# Nanobody variants against an Hpt domain

The nanobody covers a helical surface of an Hpt domain-containing protein from Alphaproteobacteria, where hydrophobic side chains lie among acidic and basic ones. All structures and outcomes described here are predictions of a structural model, plausible but untested by experiment.

Target sequence: MIDWSRVIELRAEVGAEDFDEVIELFLEEVGEVIDRLQQGPDPENLEQDLHFLKGSALSLGFKTFSVLCQDGERKSAQGLAETVNVEQIVTEFDASKTVFLSEVKQRIAA

Starting nanobody: QVQLVETGGGLVQPGGSLRLSCAASGFTSSPIWVGWARQVPGKGLEWVSYILLRSYIYYQSSVKGRFTISRDNAKSTVYLQMNSLKPEDTAVYYCARRDPDEDSDGEPDEGWYWGQGTQVTVSS

A model of the two together, with the target as the first chain:
């Protein structure tokens, strides 16, 4: 679900003092897109939204979520945006976020 | 095909200013990470400044307060304004960005994309 090696790498890249701020920024920006998808995905923008979510997920170490975003991005690029399981994507983000927030302090303490 | 093209390098006196531009083409979206690295003679490659997501900006301590990174998303261009230049800023400056990609197994991965570099020389 979470690539903790990537999370530790992110913390080193931005510095321990900025890590909490950067995490908050990631979750805020991803959350804004997720909220928009929950309220009704726009087929014209879905590929771009899923591409952004995939990139953000990779940076944040949300590996399972990034795979779902890539699958949805591929479907959207093929003209099959209406077949994207948005509910599954949203559910995985919420699950990944919950695990991340509950474990991050323990995982980075090493 | 994707491409990053740096412009704005050149010869400048100490205390002078230059503005580097990095024009991106062929990319399908804005980068998650975009910035500037430099190759200083006799040293390895080092990060100078980058933008992460919408608003996080990093500056190397030696350039903080003198250099300003910015971007124009409508032009797909990233800028580095370099003020109060010093001889130690002499380097080849590279634009770089990190974009979502796929590994050889088709799994999501991050790709690194680099420009050709532009020479900045600060000399009296």
């Amino acid at each position: 679900m979470i690539d903790w090696s990537r999370v530790i790498e992110l913390r080193a890249e931005v510095g321990a003092e900025d890590f909490d701020e950067v995490i908050e920024l990631f979750l805020e920006e991803v959350g804004e897109v997720i909220d928009r998808l929950q309220q009704g995905p726009d087929p014209e923008n879905l590929e771009q939204d899923l591409h952004f979510l995939k990139g953000s997920a990779l940076s944040l170490g949300f590996k399972t979520f990034s795979v779902l975003c890539q699958d949805g991005e591929r479907k959207s690029a093929q003209g099959l945006a209406e077949t994207v399981n948005v509910e599954q994507i949203v559910t995985e983000f919420d699950a990944s976020k919950t695990v991340f927030l509950s474990e991050v302090k323990q995982r980075i303490a090493a | 095909q994707v491409q990053l093209v740096e412009t704005g390098g050149g010869l400048v006196q100490p205390g002078g200013s230059l503005r580097l531009s990095c024009a991106a083409s062929g990319f399908t979206s804005s980068p998650i990470w975009v910035g500037w690295a430099r190759q200083v003679p006799g040293k390895g490659l080092e990060w100078v400044s980058y933008i992460l997501l919408r608003s996080y900006i990093y500056y190397q301590s030696s350039v903080k307060g003198r250099f300003t990174i910015s971007r124009d998303n409508a032009k797909s261009t990233v800028y580095l304004q370099m003020n109060s230049l010093k001889p130690e800023d002499t380097a080849v400056y590279y634009c770089a960005r990190r974009d979502p990609d796929e590994d050889s197994d088709g799994e999501p991965d991050e790709g690194w994309y680099w420009g050709q570099g532009t020479q900045v020389t600060v000399s009296s």

Residues are numbered sequentially along each chain, not by an antibody scheme. Each variant is compared with the parent sequence, the best design up to that point, which changes only where stated.

1. Y56→V replaces a CDR2 tyrosine that hydrogen-bonds to target D18 and rests against V22. Think of it as a predicted downgrade to binding. Valine touches target L25 instead, and probably lacks the reach of the aromatic ring along this helix.

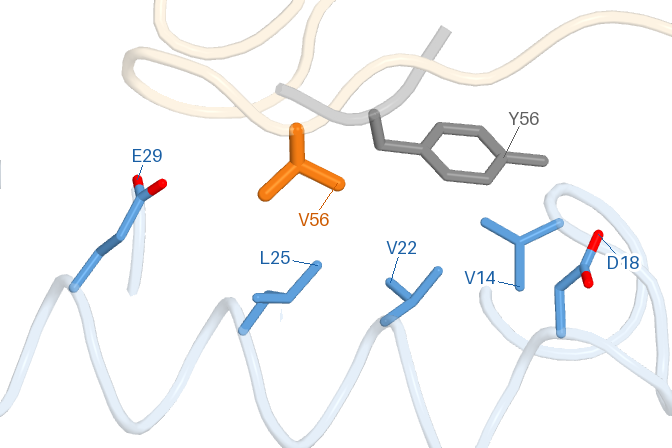
Y56→V, with the old side chain in gray, the new in orange, and target D18, V22 and L25 in blue. Dashes in these pictures mark polar contacts in a single prediction; the description keeps to bonds found in a majority of the models.

2. R54→Y changes a CDR2 arginine that forms salt bridges with target E29 and E32, plus a backbone hydrogen bond to E29. Modeling suggests that the binder loses much of its affinity. No reliable pose emerges, but a neutral ring plausibly complements these carboxylates poorly.

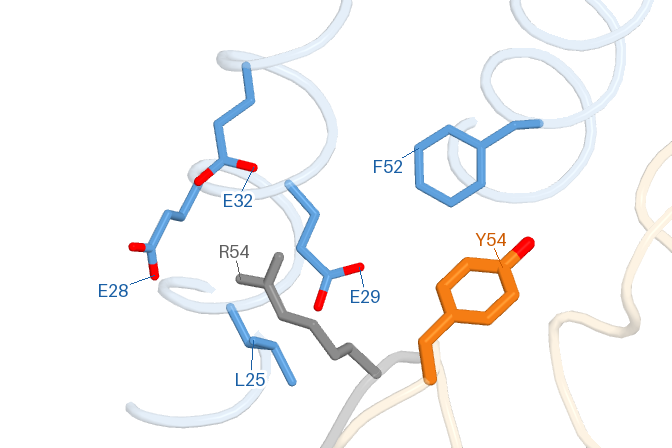
R54→Y, laid onto the parent's pose near target E29, E32 and F52.

3. R54→L puts an aliphatic side chain in place of the same salt-bridging arginine. If the binder takes on this mutation, its engagement will likely be severely impaired. The pose is again uncertain, although the two replacements together suggest that hydrophobic bulk cannot substitute for arginine's charge and flexible reach.

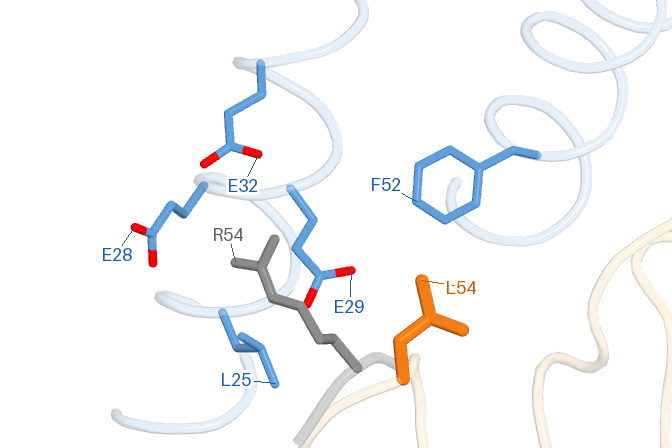
R54→L, laid onto the parent's pose near target E29, E32 and F52.

4. I32→V and L52→N alter a CDR1 contact with target F52 and G55 and a CDR2 contact with target V22 and F26. The binder with both is a far weaker predicted hit than the parent sequence, and cannot be placed with confidence. Burying a polar amide against hydrophobic residues may be costly, but neither mutation is tested alone.

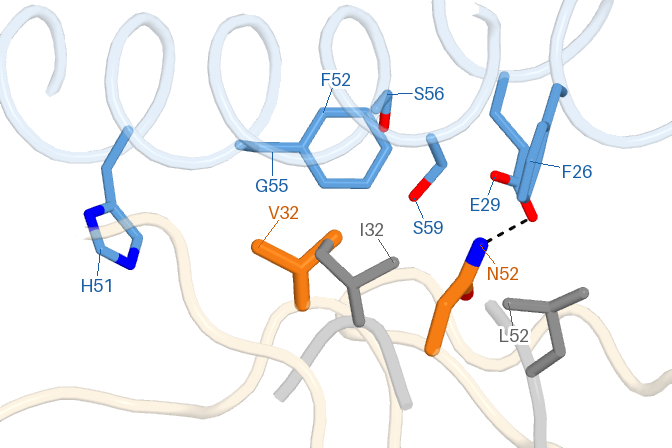
I32→V and L52→N, with target F26, F52 and G55.

5. Y56→S exchanges the tyrosine lying against target D18 and V22 for a small alcohol. This is best read as a downgrade to modeled binding. Serine touches target L25 and hydrogen-bonds to E29, yet, like valine, seems too small to stand in for the ring.

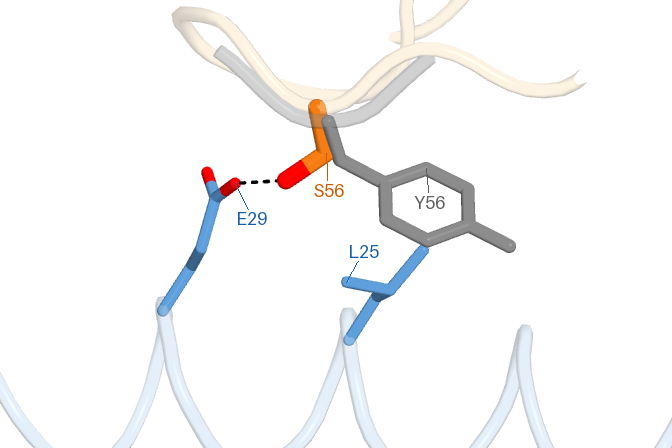
Y56→S near target L25 and E29, with the parent laid onto the variant's pose.

6. D109→W enlarges a CDR3 residue that only grazes target L58. According to the model, the binder loses affinity. Without a dependable pose the cause is unclear, though the loop may accommodate an indole poorly.

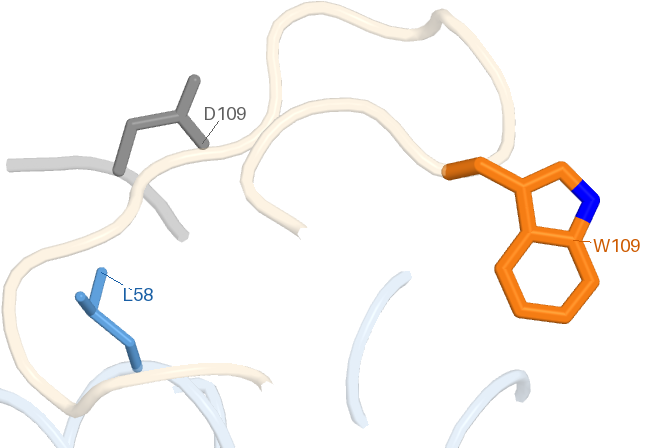
D109→W, superimposed on the parent's pose beside target L58.

7. G106→Y adds a side chain where the CDR3 backbone hydrogen-bonds to target Q70 and R74. With this mutation, engagement will likely be greatly impaired. The model settles on no convincing arrangement, perhaps because the loop needs glycine's flexibility or small size to approach the helix.

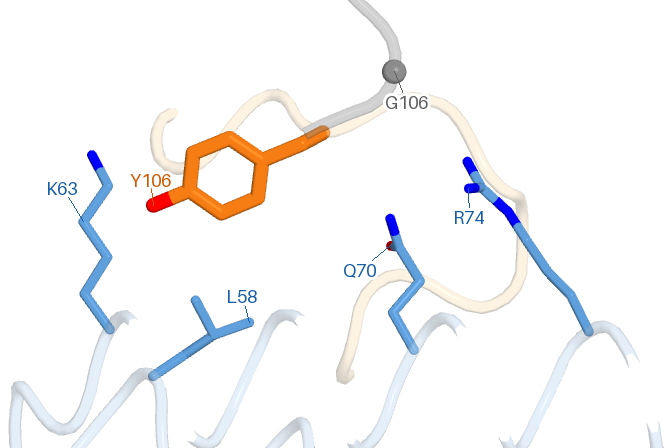
G106→Y, superimposed on the parent's pose near target Q70 and R74.

8. D109→T places a small, neutral residue at the position skimming target L58. Think of it as a predicted upgrade to binding, and it enters the parent sequence. Threonine still scarcely reaches L58, and binder P100 loses contact with target H51, so the contacts do not explain the gain.

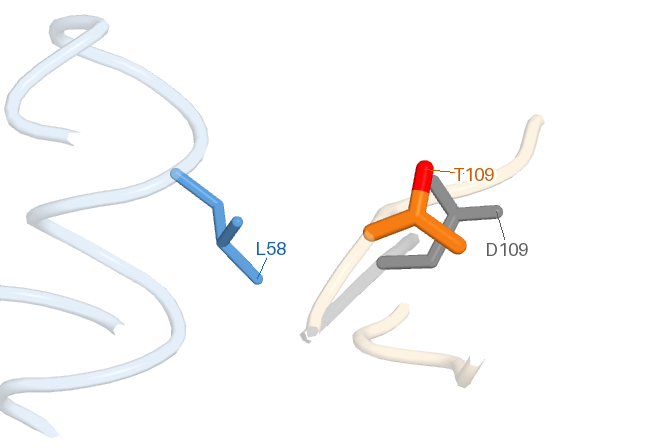
D109→T beside target L58.

9. P100→V replaces a CDR3 proline lying against target K54 and G55. Modeling suggests that the binder gains affinity, and the mutation is carried forward. Valine meets target K54 and L58, while binder W33 reaches target L10 and framework W47 hydrogen-bonds to the backbone of target E13. Releasing proline's constraint may let the binder settle more favorably.

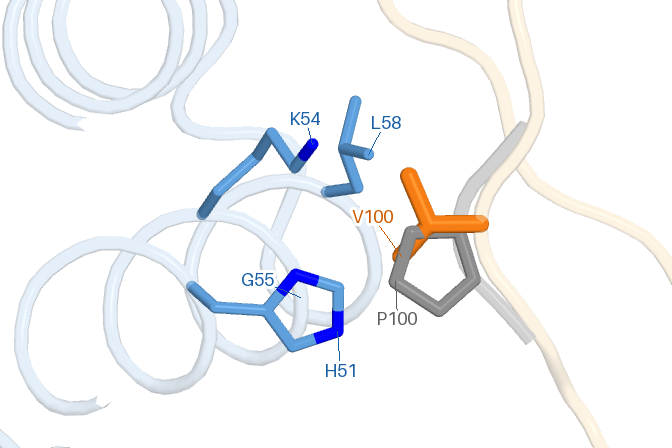
P100→V, with target K54, G55 and L58.

10. E110→L changes a CDR3 glutamate that forms a salt bridge with target R6, hydrogen-bonds to S59 and rests on L58. If the binder adopts it, engagement will likely be strongly impaired. Leucine keeps only the L58 contact, and binder W33 separates from target L10 and V14. Removing the acid may leave repulsion between binder R98 and target R6 uncompensated.

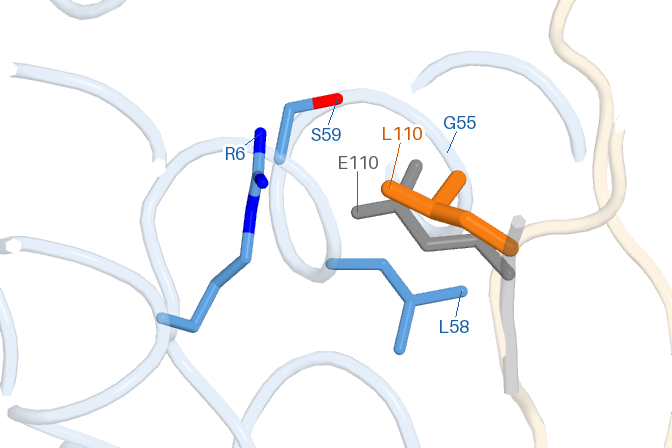
E110→L, with target R6, L58 and S59.

11. R98→K alters a CDR3 arginine that pairs with target E13 while sitting near the like-charged R6. The lysine variant is a weaker predicted hit than the parent sequence. Both charge relationships persist, so the cost may lie elsewhere: binder I32, W33 and W47 lose contacts with target F52, L10 and E13, respectively.

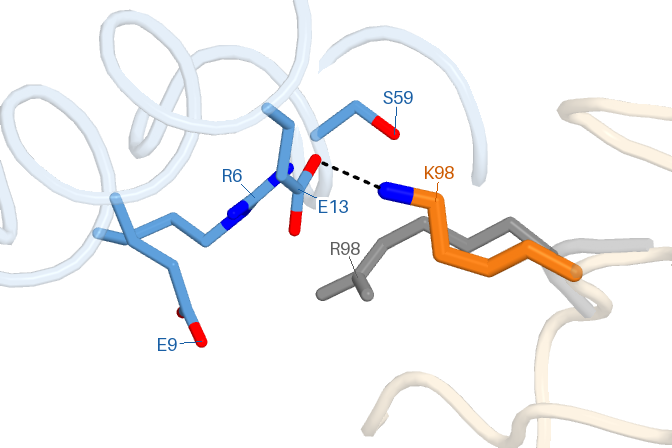
R98→K, with target R6 and E13.

12. E110→M substitutes a flexible, uncharged chain for the glutamate engaging target R6, L58 and S59. It amounts to a large downgrade to computed binding. Methionine, like leucine, retains only L58, which supports the inference that the acid matters while binder R98 is present.

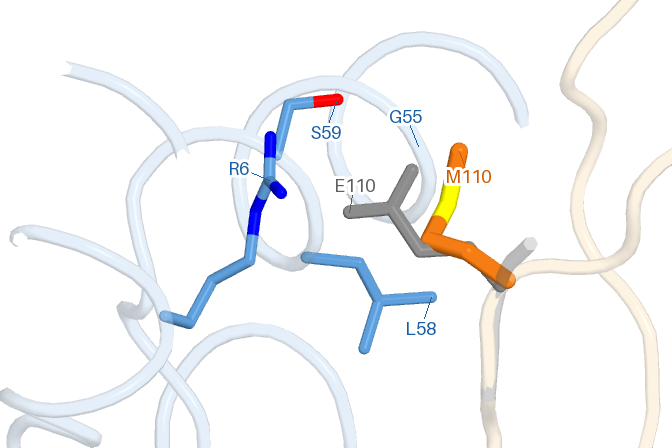
E110→M, with target R6, L58 and S59.

13. S29→N and R98→L change a CDR1 serine hydrogen-bonded to target H51 and the arginine near target R6 and E13. The model suggests that the binder roughly retains its affinity, and neither mutation is kept here. Asparagine touches H51 without the hydrogen bond, and leucine only brushes target R6 and S59. Relief of repulsion may offset the lost salt bridge, though the two mutations' effects cannot be separated.

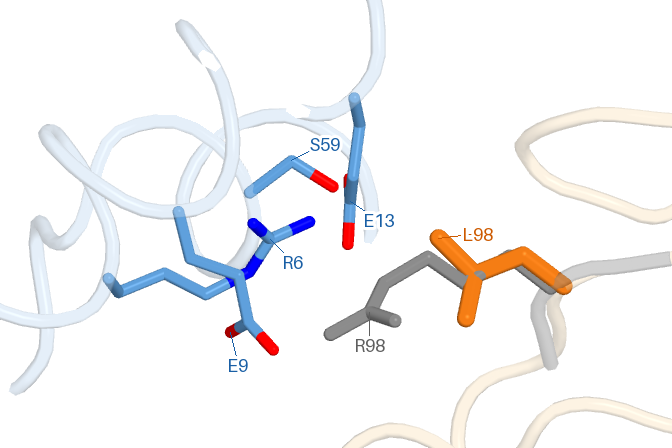
R98→L, with target R6, E13 and S59.

14. L53→H and T109→A alter a CDR2 leucine nestled among target L25, F26, E29 and F52, and the threonine at the edge of target L58. With both, engagement will likely be greatly impaired. Histidine keeps F26 and F52 and hydrogen-bonds to target S56 but leaves L25 and E29, while alanine remains peripheral. Poorer hydrophobic packing is a plausible cause, although alanine could also disturb CDR3.

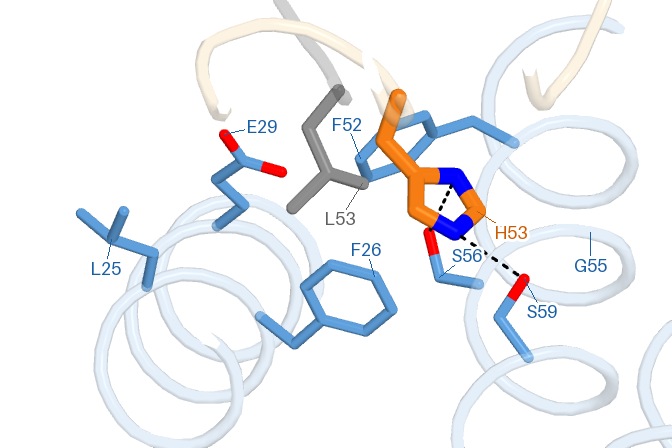
L53→H, with target L25, F26, F52 and S56.

15. R98→Q and E102→D change the arginine paired with target E13 and a CDR3 glutamate that engages target Q70 and R74. This binder is a much weaker predicted hit than the parent sequence. Glutamine hydrogen-bonds to target S59, aspartate pairs with target K54, and binder G106 loses its bond to R74. The shorter acid may pull the loop out of place, but its effect is not isolated.

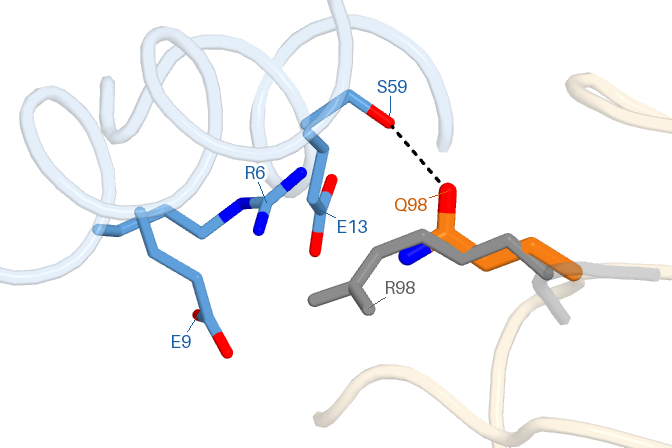
R98→Q, with target R6, E13 and S59.

16. R98→L and E110→L together remove the salt bridges to target E13 and R6 and the hydrogen bonds to target S59. Think of the pair as a predicted upgrade to binding, and both join the parent sequence. Binder L110 lies against target R6 and L58, while binder L98 makes little contact. Since E110→L alone is strongly unfavorable, the positions appear coupled: with the arginine gone, the acid may no longer be needed to balance it.

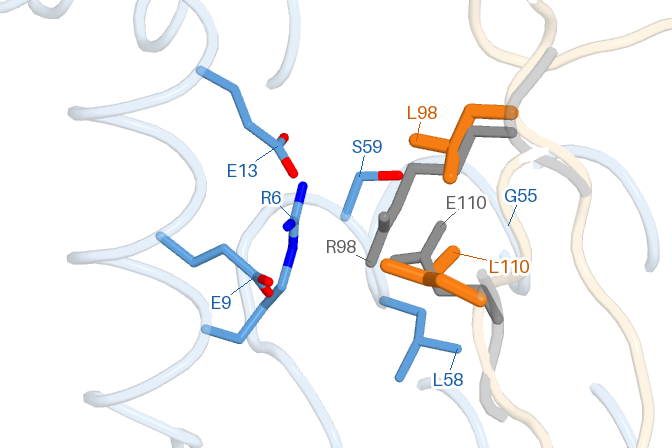
R98→L and E110→L, with target R6, E13, L58 and S59.

17. G106→T and L110→F enlarge the glycine whose backbone bonds to target R74 and the leucine against target R6 and L58. Modeling suggests a large loss of affinity, with no trustworthy pose. Crowding at either site could be responsible, and the result agrees with the earlier preference for glycine without isolating it.

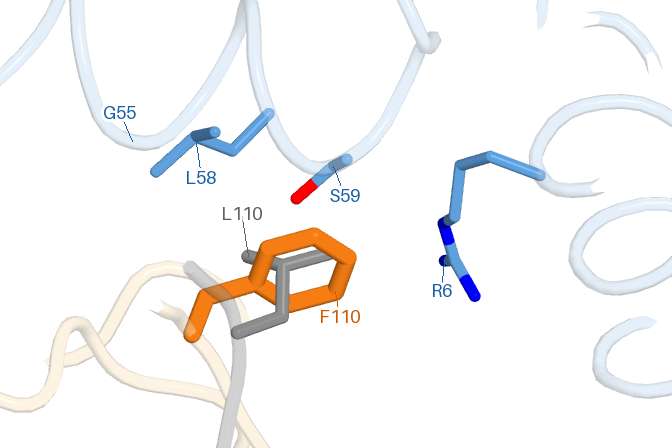
L110→F, with target R6, L58 and S59.

The best design overall is variant 16, which carries R98→L, P100→V, D109→T and E110→L. It is predicted to bind far better than the starting nanobody, and its interface is modeled with confidence.

Final sequence: QVQLVETGGGLVQPGGSLRLSCAASGFTSSPIWVGWARQVPGKGLEWVSYILLRSYIYYQSSVKGRFTISRDNAKSTVYLQMNSLKPEDTAVYYCARLDVDEDSDGEPTLGWYWGQGTQVTVSS

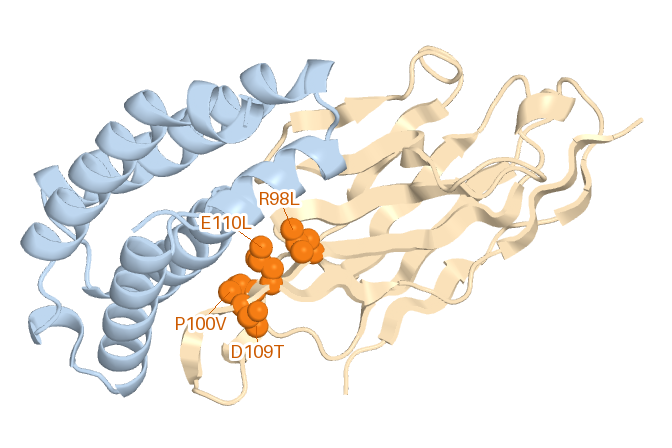
The final complex, with the target in pale blue, the binder in pale orange and side chains that differ from the start as orange spheres.

Against this target, the predictions favor hydrophobic side chains at binder positions 32, 52 and 53, covering the patch around target V22, L25, F26 and F52, although the evidence against polar residues there comes only from paired mutations. Beside that patch, they prefer tyrosine to small residues at binder position 56, and arginine to leucine or tyrosine at 54, even though that arginine ultimately rests on target E29 and F52 without its salt bridges. Binder W33, W47 and W112 surround target E13.

In CDR3, the predictions favor valine at 100, threonine over aspartate or tryptophan at 109, and glycine at 106, which engages target R74 alongside binder E102. Near target R6, they favor leucines at binder positions 98 and 110 together. The changes to avoid are added bulk at 106 and removal of the acid at 110 while arginine remains at 98.